# Substitutions in a nanobody against a DUF3293 protein

The target is a DUF3293 domain-containing protein from Idiomarina.

Target sequence: MDATLLEHYKNTDYWFVVNGQKMTLSVGSTNSDFNTLCHDLNCKTGAFITAYNPQSRQLTFDENRERNQQLEAELVGFKGIRYFYGAGQDRSLQWPAEESFMVFGAQQQTVIDLARRYQQNAFLWIEYRHAAVLIDV

Starting nanobody, numbered sequentially along the chain: QVQLQESGGGLVQPGGSLRLSCAASGFTENIILMRWYRQAPGEEREFVAFITNFFGGTNYADSVKGRFTISRDNGKNTLYLQMNSLKPEDTAVYFCVAEDGGGNESWGQGTQVTVSS

This is the structural model for those sequences.
């Protein structure tokens, strides 16, 4: 991953919604709301993933939503995971938000495989009581 | 909690059509998935179809592909199952099921579909 793309991801807010409440993750930070949800959901892992804009190439709105439709259908088939709606939003607000999923309870390799299938350069990974990190795919 | 009410079941001849409805009420904000299941007498409940809440992805049991269509209205609180080319094997009680992001499920009471010549 080149340095420009990495800096973009570090300047992005990754928000998701649980029971009407918005929660936000950032690269390099721990998150107390995430840790609390891990207890509530009896899990230790989180992944923020999307099918939008494969290989960082901008697609149309309809193309991106169709790709996320496919990803959502796959997520509901995985046992033992939970997921919530969210989006990645550049802090400068210069780009449209990328609609995404916050996934709890998946193994990291499972998420790597999904990211590869949807041609994603990276995804956000977070573990209980650890800082969120980017996983280069 | 989510409450589900099915309707639209009935008696129909083979080859006919029915449209089932499922109205959802209560706390619906965190629903991620809605499904149809069916159960024939003396058999286990079997999956029929699902639709995902955020992006509307669908999936069907092989036995109903091409004949049944799951959808929901623009208001998002009503689920439908359009059943075409009905067969006697489709005779069952049809259940609507909602799942939230925490893994909790809510079930309707079911609606009877009977396909008989």
């Amino acid at each position: 991953m080149d340095a420009t793309l990495l800096e973009h991801y570090k300047n992005t807010d990754y928000w998701f919604v649980v029971n009407g409440q918005k929660m936000t993750l950032s690269v390099g930070s721990t998150n107390s709301d995430f840790n609390t949800l891990c207890h509530d959901l009896n899990c230790k892992t989180g992944a923020f993933i999307t099918a939008y804009n494969p290989q960082s190439r901008q697609l149309t709105f309809d193309e991106n939503r169709e790709r996320n439709q496919q990803l959502e259908a796959e997520l509901v088939g995985f046992k033992g995971i939970r997921y919530f709606y969210g989006a990645g939003q550049d802090r400068s607000l210069q780009w449209p938000a990328e609609e995404s999923f916050m996934v709890f309870g998946a193994q990291q390799q499972t998420v790597i495989d999904l990211a590869r299938r949807y041609q994603q350069n990276a995804f956000l990974w977070i573990e209980y009581r650890h800082a969120a990190v980017l996983i280069d795919v | 909690q989510v409450q589900l009410q099915e309707s639209g079941g009935g008696l129909v001849q083979p080859g006919g059509s029915l449209r089932l409805s499922c109205a959802a009420s209560g706390f619906t904000e965190n629903i991620i998935l809605m499904r149809w299941y069916r159960q024939a007498p003396g058999e286990e409940r079997e999956f029929v179809a699902f639709i995902t809440n955020f992006f509307g992805g669908t999936n069907y049991a092989d036995s109903v592909k091409g004949r049944f269509t799951i959808s929901r209205d623009n208001g998002k609180n009503t689920l439908y199952l359009q059943m075409n080319s009905l067969k006697p094997e489709d005779t069952a009680v049809y259940f609507c099921v909602a799942e939230d992001g925490g893994g909790n499920e809510s079930w309707g009471q079911g609606t009877q579909v009977t396909v008989s010549s």

All structures and effects on binding described here are computed predictions, not laboratory measurements.

## Trial 1: F55N and G56H

Problem: In CDR2, F to N at position 55 accompanies G to H at position 56. F55 lies against target R65, N68, Q69, Y85, E99 and F101, while G56 grazes target Q69 and E72. What happens?

Solution: Predicted affinity falls sharply, and no reliable binding arrangement emerges. Losing the ring's broad contact is a plausible cause, though histidine may contribute.

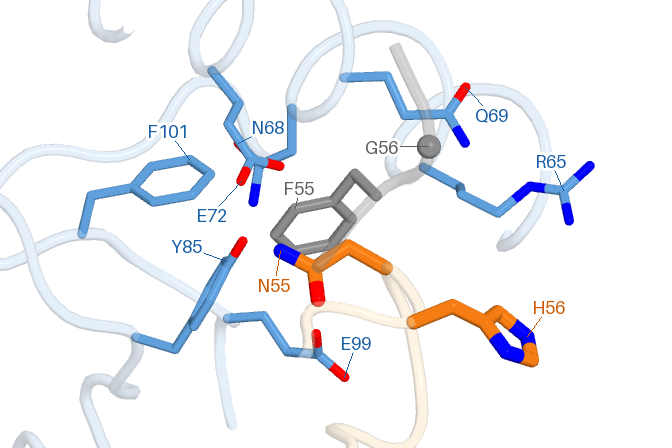
F55N and G56H near target R65, Q69 and E72, with old side chains gray, new ones orange and target residues blue. Dashes in these pictures mark polar contacts in a single prediction; some don't hold up in repeat predictions, and the text doesn't count them.

## Trial 2: N30S and G102D

Problem: Binder N30 brushes target N19 and F84, and the G102 backbone hydrogen-bonds to target R82. How do N to S at position 30 and G to D at position 102 fare?

Solution: They come out behind in the prediction. D102 adds a salt bridge to target R82, but S30 has no steady contact, and binder F54 loses its backbone bond to target R65. The charge pair apparently cannot cover the costs.

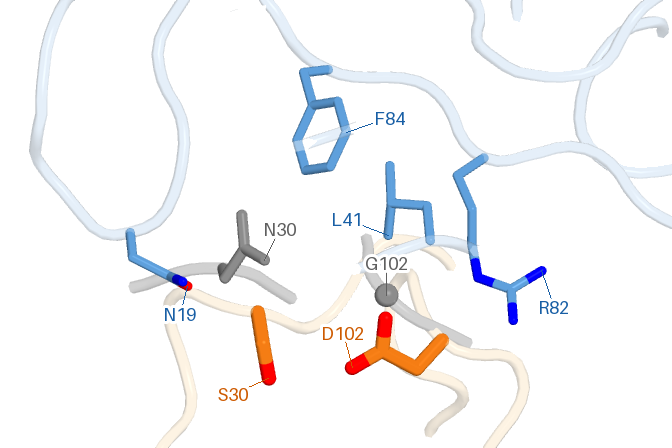
G102D and N30S with target N19, R82 and F84.

## Trial 3: E99R

Problem: The binder's E99, in CDR3, has no lasting contact with the target. Does E to R at position 99 matter?

Solution: Predicted affinity rises, and this becomes the working design. R99 hydrogen-bonds to the backbone of target I81, binder G101 pairs backbones with target Y83, and binder N30 meets target F84. Arginine, a long hydrogen-bond donor, probably helps secure CDR3 along this strand.

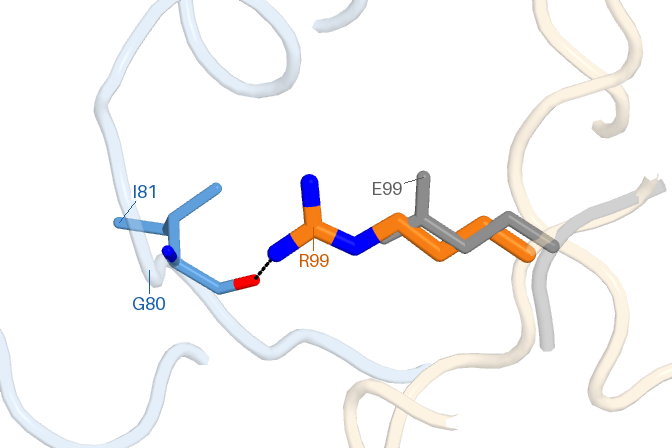
E99R beside target G80 and I81.

## Trial 4: R99L and G103D

Problem: Binder R99 bonds to target I81, while G103 skims target R82. What follows from R to L at position 99 with G to D at position 103?

Solution: Predicted affinity is much lower, with no dependable placement of the nanobody. Leucine cannot supply arginine's hydrogen bond, and aspartate may restrict the loop.

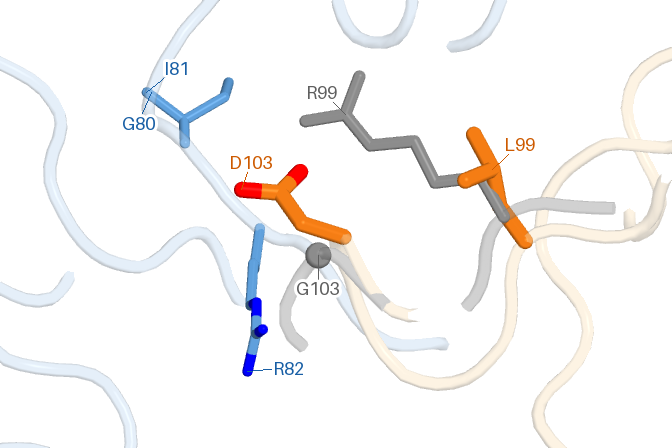
R99L and G103D with target G80, I81 and R82.

## Trial 5: F55M

Problem: Binder F55 sits between the target helix bearing R65, N68 and Q69 and strand residues Y85, E99 and F101. What does F to M at position 55 do?

Solution: It is predicted to weaken binding greatly, and the complex becomes uncertain. Methionine is also hydrophobic, so the site seems to need a ring's flat, rigid shape.

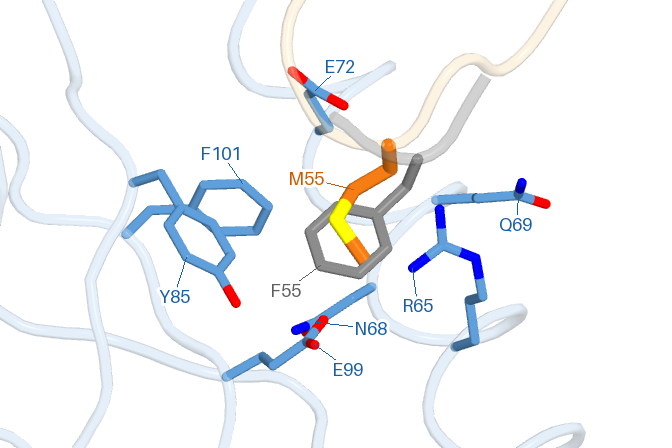
F55M among target R65, N68, Q69, Y85 and F101.

## Trial 6: F54E and G101A

Problem: Take F to E at position 54 and G to A at position 101. F54 rests against target E72, Y83 and Y85, and G101 bonds to that Y83's backbone. Which way does the prediction move?

Solution: Predicted affinity falls steeply. The nanobody docks differently: E54 touches target W15 and forms a salt bridge with target K22, while A101 meets target V17. Either substitution could have unsettled the earlier fit.

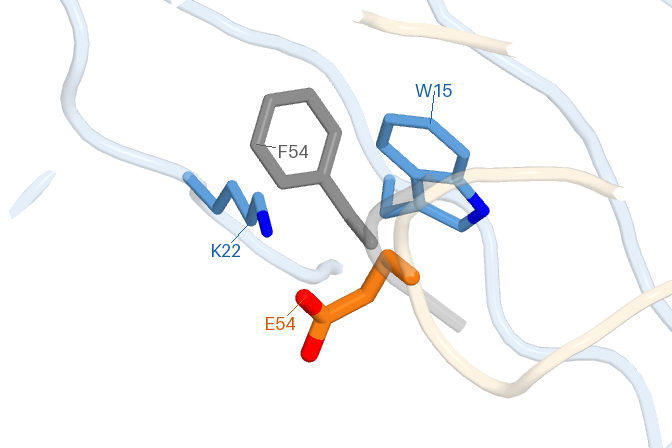
F54E near target W15 and K22, with the old binder laid onto the new pose.

## Trial 7: E29V and N30L

Problem: In CDR1, E29 grazes target V17, while N30 hydrogen-bonds to target N19 and touches target F84. What of E to V at position 29 with N to L at position 30?

Solution: Predicted affinity is lower. Both new residues merely brush target N19, and binder G101 loses its strand pairing, although binder F54 gains contact with target F84. Losing asparagine's hydrogen bonds may be part of the reason.

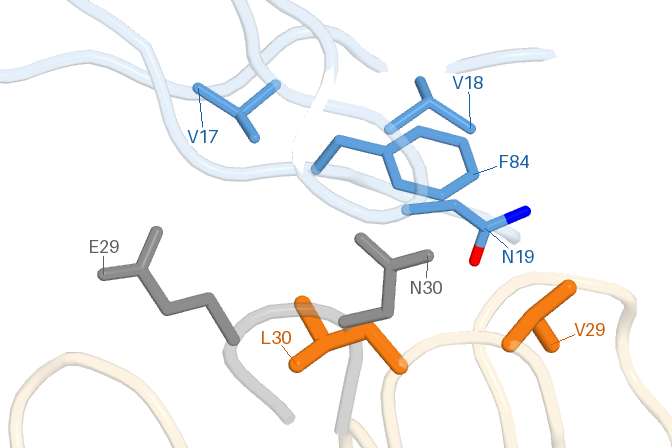
N30L and E29V with target V17, N19 and F84.

## Trial 8: F50Y and F55Y

Problem: F to Y at position 50 and F to Y at position 55 each add a hydroxyl. F50 leans on target V76, and F55 lies between helix and strands. How does the pair compare?

Solution: It comes out ahead in the prediction, and both tyrosines join the working design. Y50 still touches target V76. Y55 trades contact with target Y85 for E72 and hydrogen-bonds to target N68 and E99. Satisfying these polar neighbours probably helps, though neither substitution is tested alone.

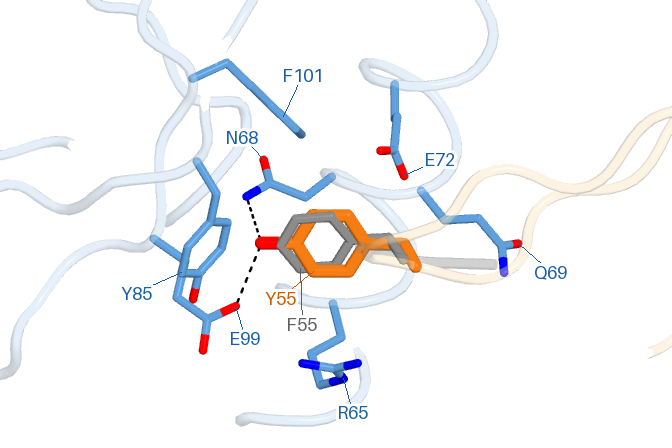
F55Y among target N68, E72, E99 and F101.

## Trial 9: Y55F and R99E

Problem: Binder Y55 bonds to target N68 and E99, and binder R99 contacts target G80 and I81. What do Y to F at position 55 and R to E at position 99 bring?

Solution: Predicted affinity falls. F55 stays packed but lacks the hydroxyl's bonds, binder E99 has no steady partner, and binder G101 unpairs from target Y83. Lost hydrogen bonds in both loops are the likely cost.

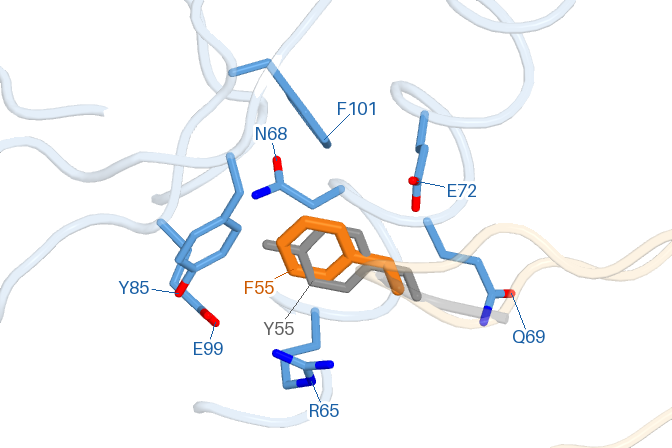
Y55F with target N68, Y85 and E99.

## Trial 10: Y50P

Problem: Binder Y50 rests on target V76. What is the effect of Y to P at position 50?

Solution: The variant comes out far behind in the prediction, without a convincing bound structure. Proline removes both the ring and a backbone hydrogen-bond donor, and may distort the strand supporting CDR2.

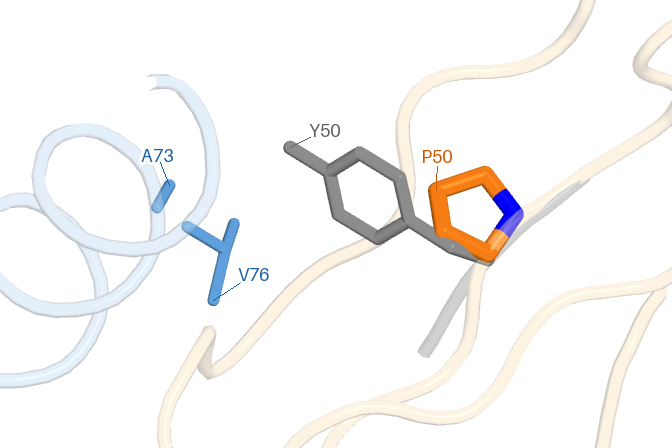
Y50P near target A73 and V76, with the variant laid onto the earlier design's pose.

## Trial 11: I32F and G56E

Problem: Binder I32 lies against target Y83, and G56 skims target Q69 and E72. How do I to F at position 32 and G to E at position 56 perform?

Solution: Predicted affinity is far lower. Both positions keep their neighbours, and binder N53 gains a backbone bond to target E72, but binder N30, R99 and G101 lose bonds to the target's backbone. Added bulk may nudge the loops out of alignment.

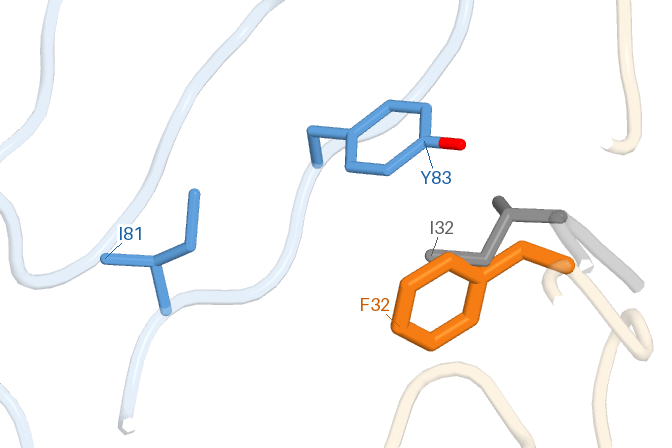
I32F beside target I81 and Y83.

## Trial 12: G103L

Problem: In CDR3, G103 only brushes target I81 and R82. What comes of G to L at position 103?

Solution: Predicted affinity falls a long way. Leucine presses against target G80 and R82, but binder R99 and G101 lose their bonds to the target's backbone. The larger residue seems to gain contact by displacing the loop.

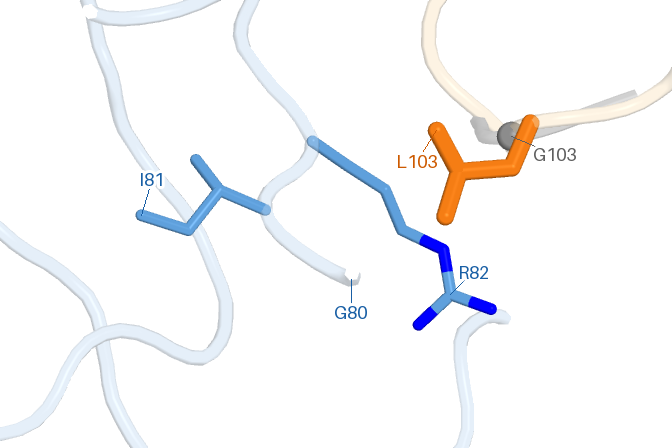
G103L with target G80, I81 and R82.

## Trial 13: E29Q and Y55R

Problem: Consider E to Q at position 29 with Y to R at position 55. E29 touches target N19, and the Y55 hydroxyl bonds to target N68 and E99. What would you expect?

Solution: The pair is predicted to weaken binding severely. The nanobody shifts, with Q29 against target G20 and R55 in a salt bridge with target D13. Arginine probably fits the aromatic site poorly, despite the glutamates nearby.

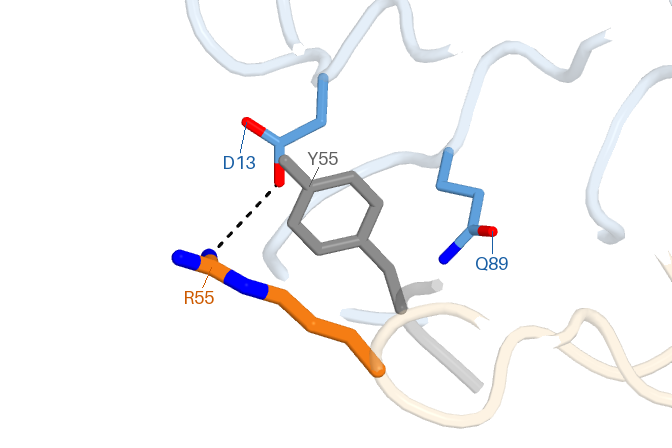
Y55R near target D13 and Q89, with the old binder laid onto the new pose.

## Trial 14: F54E

Problem: Binder F54 contacts target E72, Y83 and Y85. What does F to E at position 54 do alone?

Solution: Predicted affinity is much lower, and no trustworthy docking appears. Glutamate likely sacrifices packing against two tyrosines while bringing a like charge near target E72.

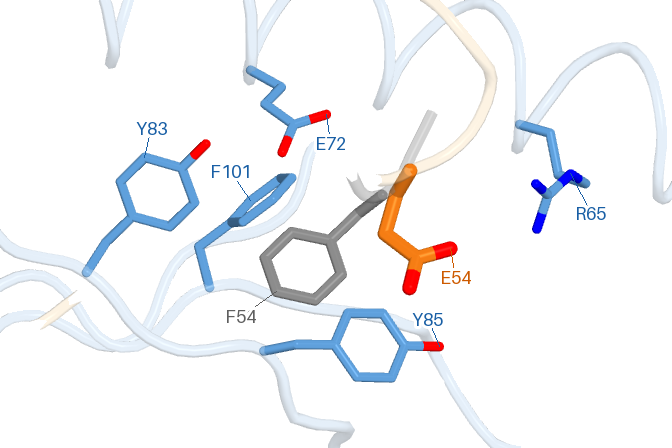
F54E near target E72, Y83 and Y85, with the variant laid onto the earlier design's pose.

## Trial 15: L33V and G57A

Problem: Binder L33 touches target V76, and G57 grazes target Q69. Where do L to V at position 33 and G to A at position 57 lead?

Solution: Predicted affinity is higher, and both enter the working design. V33 still meets target V76, while A57 nestles against target Q69 and A73. The backbone of binder I32 now bonds to target Y83, and binder R35 to the backbone of target V76. Together the substitutions may allow closer seating against the helix.

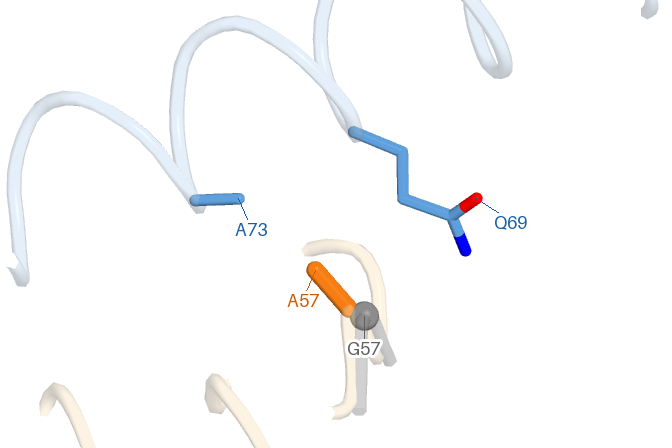
G57A beside target Q69 and A73.

## What this target wants from a binder

The best design carries E99R, F50Y, F55Y, L33V and G57A. Its predicted affinity is far higher than the starting nanobody's, and its interface is modelled with confidence.

Final sequence: QVQLQESGGGLVQPGGSLRLSCAASGFTENIIVMRWYRQAPGEEREFVAYITNFYGATNYADSVKGRFTISRDNGKNTLYLQMNSLKPEDTAVYFCVARDGGGNESWGQGTQVTVSS

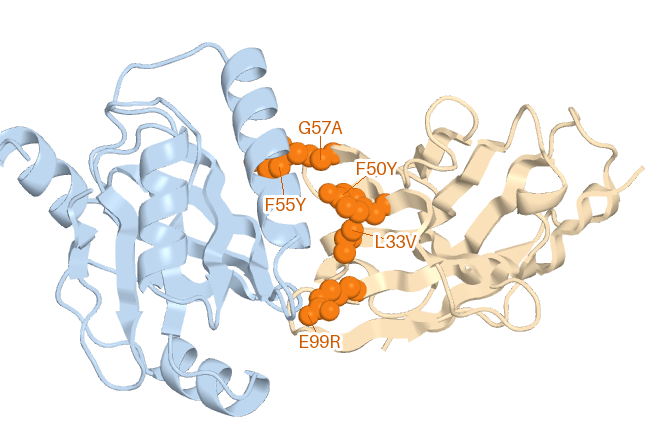
The final complex, with the target pale blue, the binder pale orange and side chains that differ from the start as orange spheres.

The predictions favor aromatic rings at binder positions 54 and 55: phenylalanine against target Y83 and Y85, and tyrosine reaching target N68 and E99. Along the target helix, they favor binder V33 and Y50 on V76 and a small alanine at 57, each introduced as half of a pair, with binder T52 and R35 supplying hydrogen bonds.

They also favor bonds to the target's backbone, from arginine at binder position 99, glycine at 101 and asparagine at 30. They disfavor losing either ring, proline at 50, leucine at 103 and, less certainly, extra bulk at 32 or 56. In these predictions, a new salt bridge or hydrophobic contact does not repay the loss of the aromatic packing or the backbone bonds.